# Mutating a nanobody against a DUF2155 domain-containing protein

The target was a DUF2155 domain-containing protein from Zoogloeaceae.

Target sequence: MKPLLPAVLSALLPFTADAAPRIVCHTHYNGESQAHVVRPVATPYGTEGITLGERFVFRVVFQDRPADIAAVKVLTSVLPDEGPPQPVHQATYRWPVAAGPQPEGQGFTGLQQVFEPTYNGHLEYWCKAFGRARR

Starting nanobody, numbered sequentially along its chain: EVQLVESGGGLVQAGESLRLSCAASGSISSNSFFGWYRQPPGKQREGVAAINYNDYTTYAESVKGRFAISKANAKNTVYLQMNSLRPEDTAVYYCKVAGDTRAYWGQGTQVTVSS

Co-folded model of the target and the binder:
């Protein structure tokens, strides 16, 4: 009876550690589709936005800890020809995000549409989460 | 603060080429949009060519196949190669950079194409 040797070593098969959590947001604007990978940040300050065409600033703030503030925030602003960006959309999702059924593989956000009236801009986006929350 | 300086404009004959440059001073996010616009005499400013942070390029239909936009990130510079120029390409050409905190415009460079 040596039950520890082979079975224990087999139990030590490398667990592929869950990949670090990340958010992938897919945007569609003006005929152009893109994917944006977002990783957790310790502080929301200084999170860089992504310009979509000349018209939208798309920003995702992903904090995966501590649990009381853990969230994914999606912020979209109109970028005028002059002056600062003007917020037009914000969505907040608690982290960890819902793991239930999601329509058409469009992630925890579903398909989102952002309209802005000044330039008749229309942005579509949807985001998926990958990797698992640990702790 | 970012300042944009266009150069490379001038007077050319139809069928010739010009290369416009737009040099940016200051810090520009690698996530920025870069575009060339033009204003023909007596007309509204119109988009000509753009390059996104993922290097996707778009062109106005009237310039497809003749113009090419490119960027040199190490030099903070965007280029517009304009080939097979036509009199209707005559305009003031403007560079635009759209970053996440604001858009910036150059002061423009004149391109005149004589027949």
């Amino acid at each position: 009876m040596k039950p520890l040797l082979p079975a224990v070593l087999s139990a030590l098969l490398p667990f592929t550690a869950d990949a670090a959590p990340r958010i992938v947001c897919h945007t569609h604007y003006n005929g152009e589709s893109q994917a944006h990978v977002v990783r957790p940040v310790a502080t929301p300050y200084g999170t860089e936005g992504i310009t979509l065409g000349e018209r939208f600033v798309f920003r995702v703030v992903f904090q995966d800890r501590p649990a009381d503030i853990a969230a994914v925030k999606v912020l979209t602003s109109v970028l005028p020809d002059e002056g600062p960006p003007q917020p037009v959309h914000q969505a907040t999702y608690r982290w960890p995000v819902a793991a239930g059924p999601q329509p058409e593989g469009q992630g925890f956000t579903g398909l989102q549409q952002v309209f802005e009236p000044t330039y008749n801009g229309h942005l579509e986006y949807w985001c998926k989460a990958f990797g698992r929350a640990r702790r | 603060e970012v300042q944009l300086v266009e150069s490379g404009g001038g007077l050319v004959q139809a069928g010739e080429s010009l290369r416009l440059s737009c040099a940016a001073s200051g810090s520009i996010s690698s996530n920025s949009f870069f575009g060339w616009y033009r204003q023909p005499p007596g007309k509204q400013r119109e988009g000509v060519a753009a390059i996104n942070y993922n290097d996707y390029t778009t062109y106005a239909e009237s310039v497809k196949g003749r113009f090419a936009i490119s960027k040199a990130n190490a030099k903070n510079t965007v280029y517009l190669q304009m080939n097979s120029l036509r009199p209707e390409d005559t305009a003031v050409y403007y560079c635009k950079v759209a970053g996440d905190t604001r858009a910036y415009w150059g002061q423009g460079t004149q391109v005149t194409v004589s027949s």

Every structure and binding outcome described here was computed rather than measured.

## Where the CDR loops meet the target

The first step was N31Y, in the binder's CDR1. N31 packed against the target's I50 and made a backbone-to-backbone hydrogen bond with target T51. The interface after N31Y was predicted to be far less stable, and the variant had no reliable pose. Paired backbones leave little space, so a large ring may have pushed them apart.

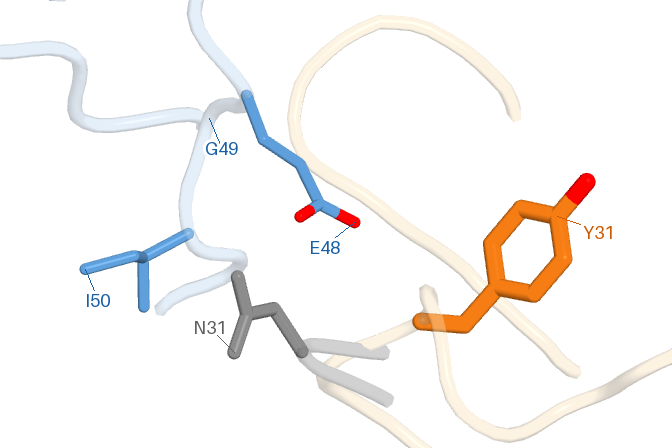
N31Y laid onto the earlier pose near target E48, G49 and I50, with the old side chain gray, the new one orange and the target's residues blue. Throughout, dashed lines are the polar contacts of just the one model drawn; the description keeps to bonds found in a majority of the models.

T101F changed a CDR3 residue that only brushed the target's P84 and P85. Compared with the working design, still the starting sequence, it showed a loss of predicted affinity. No dependable pose emerged, and such faint original contacts did not explain why.

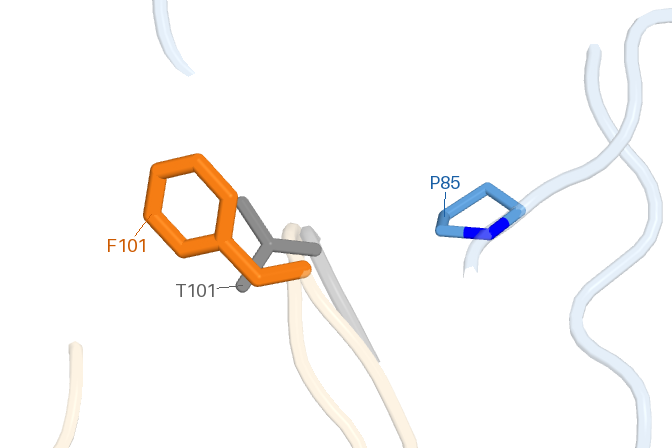
T101F beside target P85.

Y53I altered a CDR2 tyrosine that hydrogen-bonded to the target's Q34 and H36 and packed against both, as well as I50. All told, the variant was predicted to bind much more weakly, and it could not be placed with confidence. An isoleucine side chain cannot form hydrogen bonds, which probably mattered beside these polar residues.

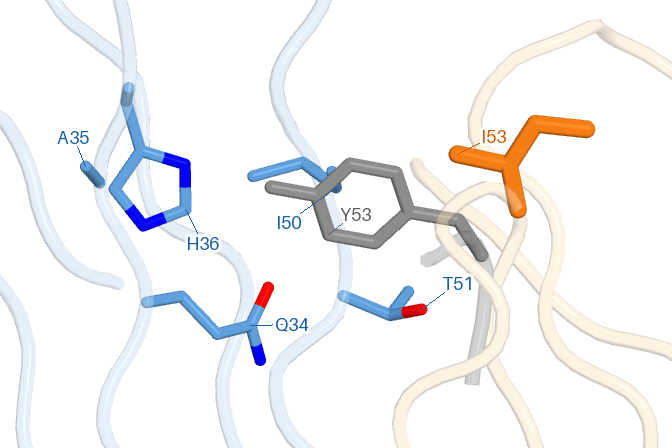
Y53I among target Q34, H36, I50 and T51.

Next came S29Y, at a CDR1 serine that hydrogen-bonded to the target's E48. It hurt predicted binding badly and left the pose uncertain. Tyrosine also has a hydroxyl, but holds it much farther from the backbone, perhaps too far to suit E48.

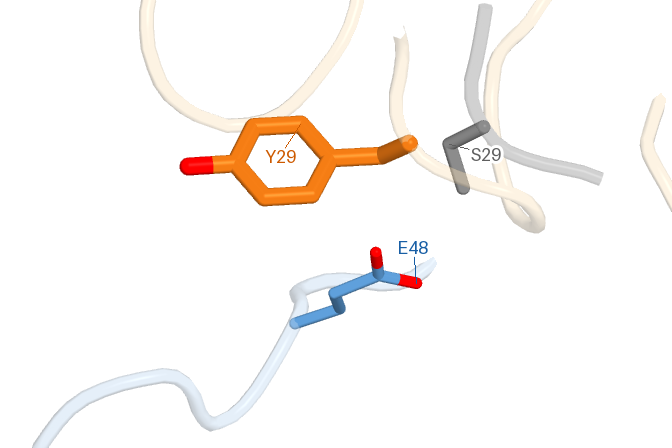
S29Y beside target E48.

## CDR2 beside the target's E32 and Q34

S29T/N54D changed that same serine along with CDR2's N54, which hydrogen-bonded to the target's Q34. The computed call was far worse, with no trustworthy pose. Aspartate may have been repelled by the target's nearby E32, or threonine's methyl group may have crowded CDR1. This step could not separate the two.

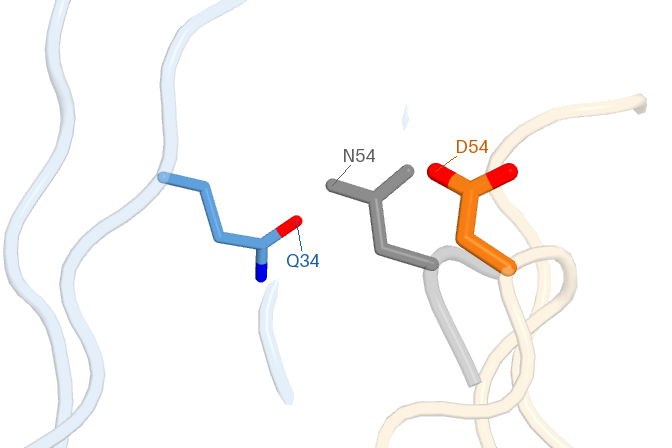
N54D laid onto the earlier pose beside target Q34.

Y56K/T101R replaced CDR2's Y56, which packed on the target's E32, and the threonine that grazed target P84 and P85. Following these mutations, the binder was predicted to bind more strongly, and it became the working design. K56 hydrogen-bonded to the backbone of target S33, while R101 still only grazed the prolines. The binder's framework W105 stopped packing on target D81. Added positive charge plausibly suited this acidic surface, though neither mutation could be credited alone.

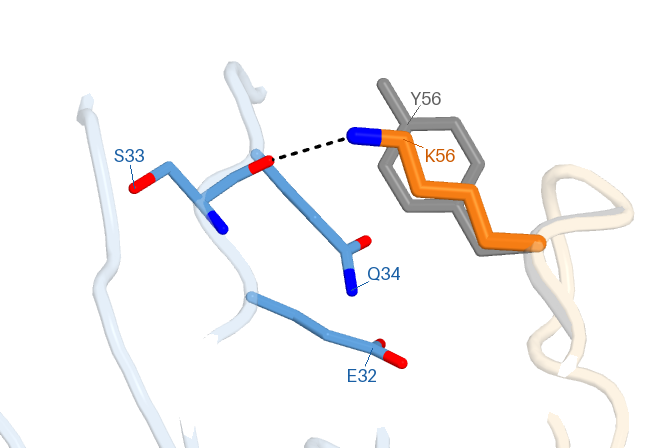
Y56K near target E32, S33 and Q34.

## CDR1 and CDR2 along the target's I50 to E54

N31F/R101T changed the asparagine lying against target I50 and T51, and restored threonine beside the target's prolines. The modelled interface was far less stable than the working design's, with no convincing pose. A ring at binder position 31 echoed N31Y, although losing the arginine may also have contributed.

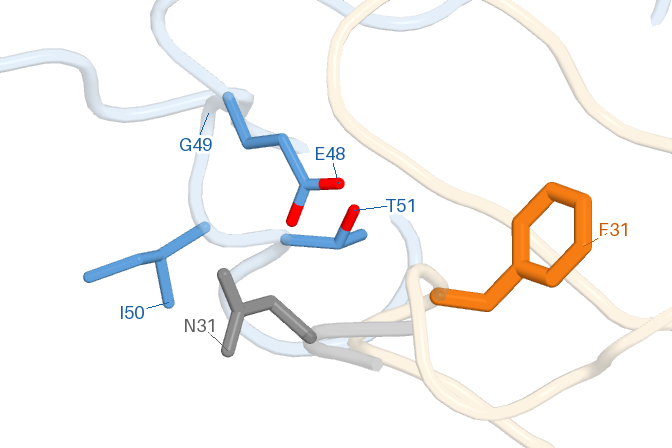
N31F laid onto the earlier pose near target E48, G49, I50 and T51.

N31W/N52T paired another change at that asparagine with one at CDR2's N52, which now only lightly touched the target's E32, Q34 and G53. Relative to the working design, predicted affinity fell sharply, and no pose could be trusted. Tryptophan's bulk was the natural suspect, but the threonine's share was unknown.

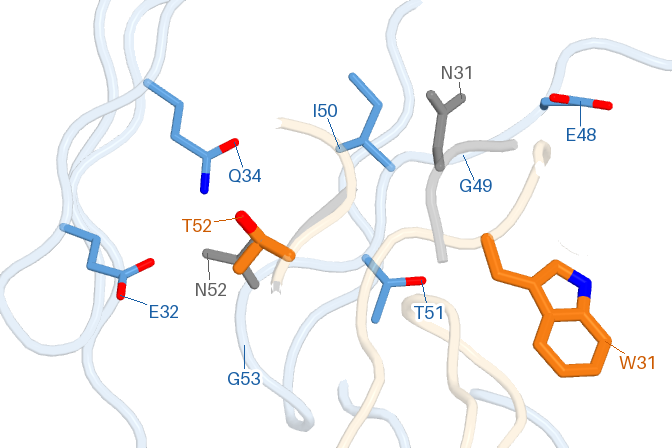
N31W/N52T laid onto the earlier pose near target E32, Q34, I50, T51 and G53.

F33L/N52L changed N52 again, together with CDR1's F33, which packed on the target's T51, G53 and E54. Overall, the variant was predicted to bind more weakly. L33 kept G53 and E54 but lost T51, while the binder's L52 and K56 both packed on target E32. Glycine leaves the target's backbone exposed, and a flat ring may have covered it better than leucine did. Placing a nonpolar residue against E32 could also have been costly.

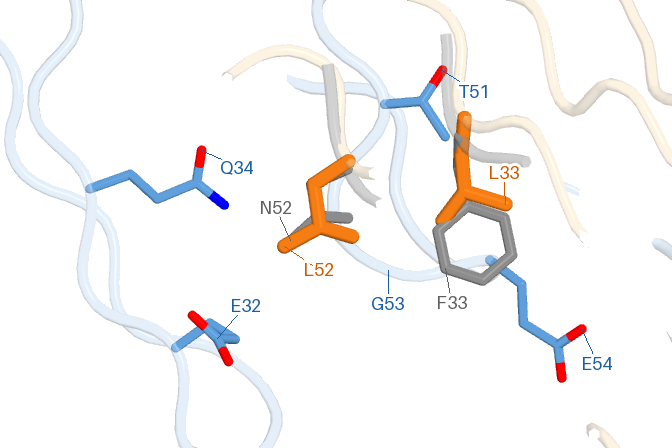
F33L/N52L near target E32, Q34, T51, G53 and E54.

## CDR3 and the backbone pairing in CDR1

K96T/R102G changed two CDR3 residues. K96 formed salt bridges with the target's E54 and D81, while sitting near the like charge of target R55. R102 made only glancing contact with target L79, G83 and P85. The pair hurt predicted binding severely and gave no reliable pose. Threonine is short and uncharged, so it could not have kept the salt bridges, though this step alone could not assign the loss.

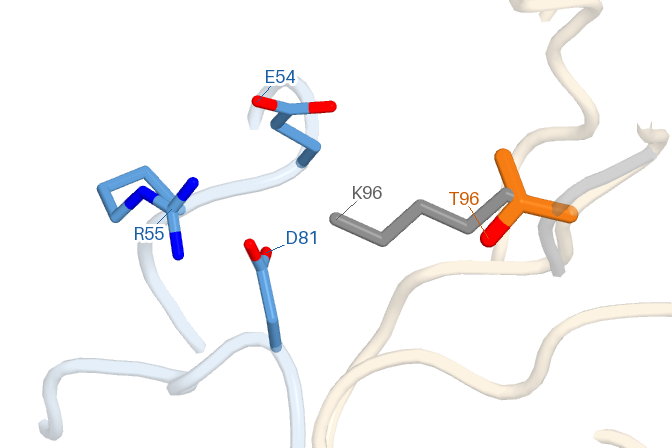
K96T laid onto the earlier pose near target E54, R55 and D81.

N31L put an aliphatic side chain in place of the asparagine that rested on target I50 and paired with T51. The computed verdict was far worse, again without a dependable pose. Leucine is only modestly larger than asparagine, so ring bulk could not be the whole story. All four replacements had removed a compact polar amide, which the site seemed to need.

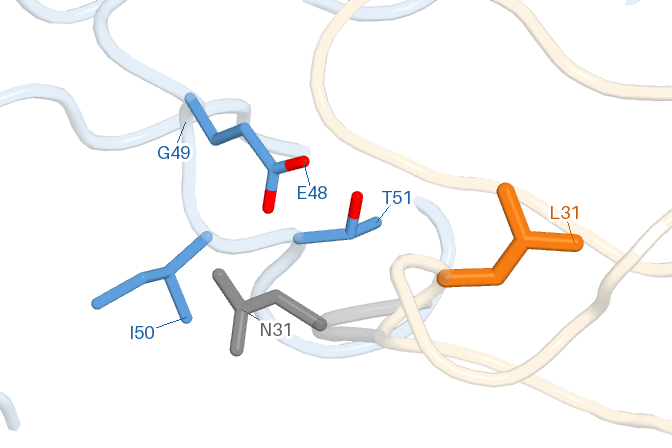
N31L laid onto the earlier pose near target E48, G49, I50 and T51.

R102G was then made alone, removing the arginine that skimmed target L79, G83 and P85. After this mutation, the binder was predicted to bind far more strongly, and it became the working design.

G102 itself only skimmed those residues and P84, but contacts shifted elsewhere. The binder's N31 gained hydrogen bonds to target E48 and T51, and its D100 packed on E48. Binder K96 lost its salt bridge to target D81 and moved clear of R55, while framework Y37 stopped packing on target E54. Glycine's small size and flexibility may have let CDR3 settle and the whole binder reseat. The result also pointed to K96T as the damaging half of the earlier pair.

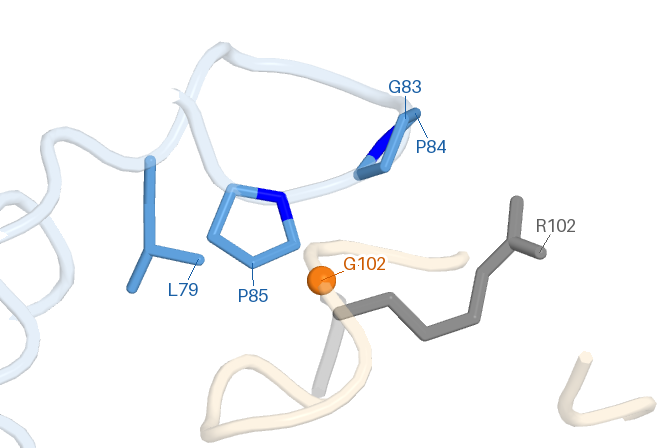
R102G near target L79, G83, P84 and P85.

## Around the target's T51

F33L, this time alone, replaced the ring that now packed on target G53 and E54. The resulting interface was predicted to be less stable. L33 touched only E54. The binder's S29 and N31 lost their hydrogen bonds to target E48, and N31 lost its backbone pairing with T51. The ring therefore seemed to help hold the rest of CDR1 in position.

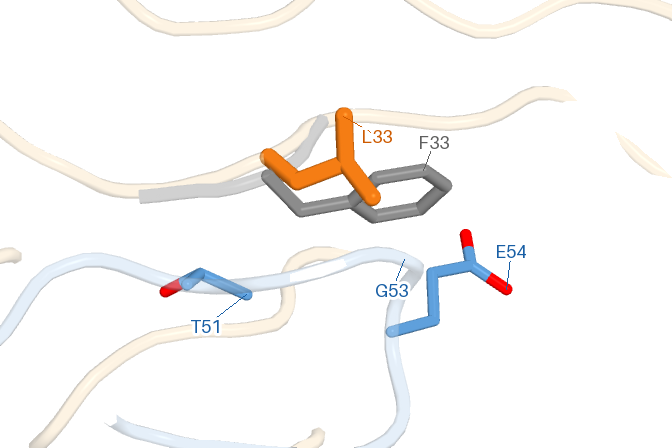
F33L near target T51, G53 and E54.

S32L changed a CDR1 serine that had only marginal contact with target T51. Compared with the working design, predicted affinity was about the same, and the mutation was not kept. L32 made no consistent contact with the target. The binder's S29 and N31 lost their bonds to target E48, and the backbone pairing with T51 went too. However, binder S30 took up hydrogen bonds to E48, which may have offset those losses.

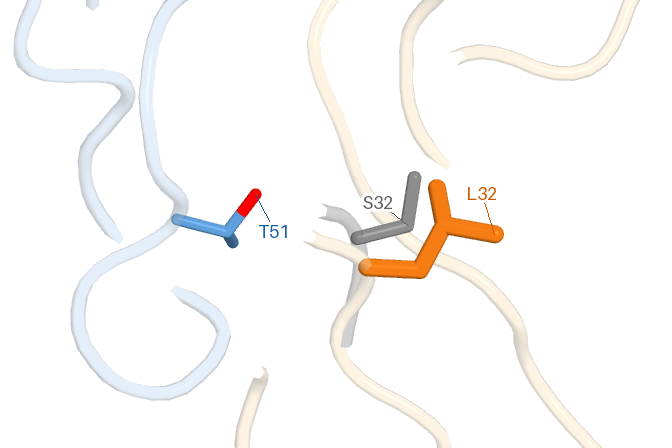
S32L beside target T51.

Y53N returned to the CDR2 tyrosine, which hydrogen-bonded to target Q34 and H36 and packed on I50. In all, the variant was predicted to bind more strongly, and it became the working design.

N53 gave up H36 but kept the hydrogen bond to Q34, and packed on I50 and T51. The binder's N52 and N54 gained hydrogen bonds to target E32, and its N31 packed on E48. Meanwhile, binder K56 lost a salt bridge it had made with E32, and D100 stopped packing on E48. Set beside Y53I, this suggested that hydrogen bonding to Q34 mattered more than the ring, and that a shorter side chain let CDR2 draw closer.

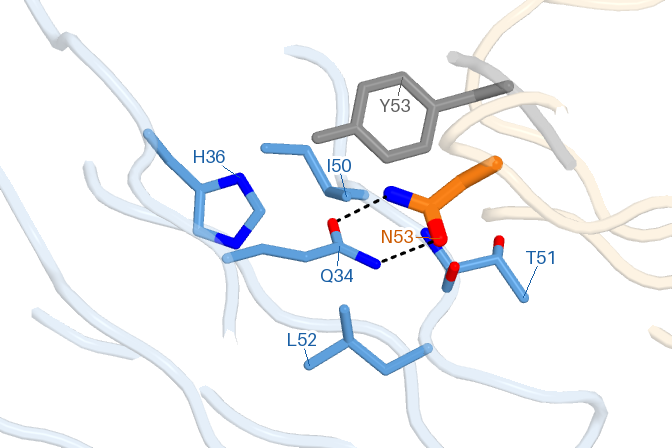
Y53N among target Q34, H36, I50, T51 and L52.

## What this target wants from a binder

The best design carried Y53N/Y56K/T101R/R102G. It had a confidently modelled interface and was predicted to bind far better than the starting nanobody.

Final sequence: EVQLVESGGGLVQAGESLRLSCAASGSISSNSFFGWYRQPPGKQREGVAAINNNDKTTYAESVKGRFAISKANAKNTVYLQMNSLRPEDTAVYYCKVAGDRGAYWGQGTQVTVSS

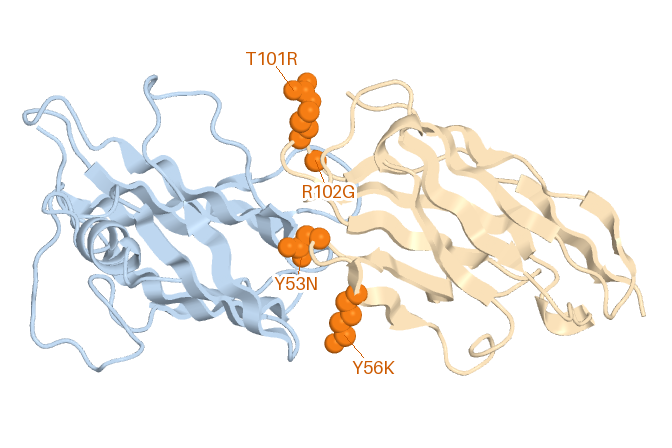
The final complex, with the target pale blue, the binder pale orange and the side chains that differ from the start as orange spheres.

The predictions favored a binder lying closely along the target's stretch from E48 to E54. In CDR1, that meant a small hydroxyl at S29 for target E48, asparagine at 31 for E48, I50 and the backbone of T51, and a flat ring at F33 over G53 and E54. In CDR2, they favored compact hydrogen-bonding side chains, with asparagines at 52, 53 and 54 facing target E32 and Q34. Lysine at 56 and arginine at 101 were favored as a pair.

In CDR3, they favored a positive K96 to bridge to target E54, and glycine at 102 beside the target's proline-rich loop. The binder's D100 formed a salt bridge with target R59, while Y37 and W105 hydrogen-bonded to target E54 and the backbone of D81. Those three were never mutated, so their importance was untested.

The predictions disfavored aromatic or aliphatic replacements at binder position 31, tyrosine at 29, leucine at 33, isoleucine at 53, phenylalanine at 101 and removal of the charge at 96. On this polar, acidic surface, close fit and well-placed hydrogen bonds appeared to count for more than added hydrophobic bulk.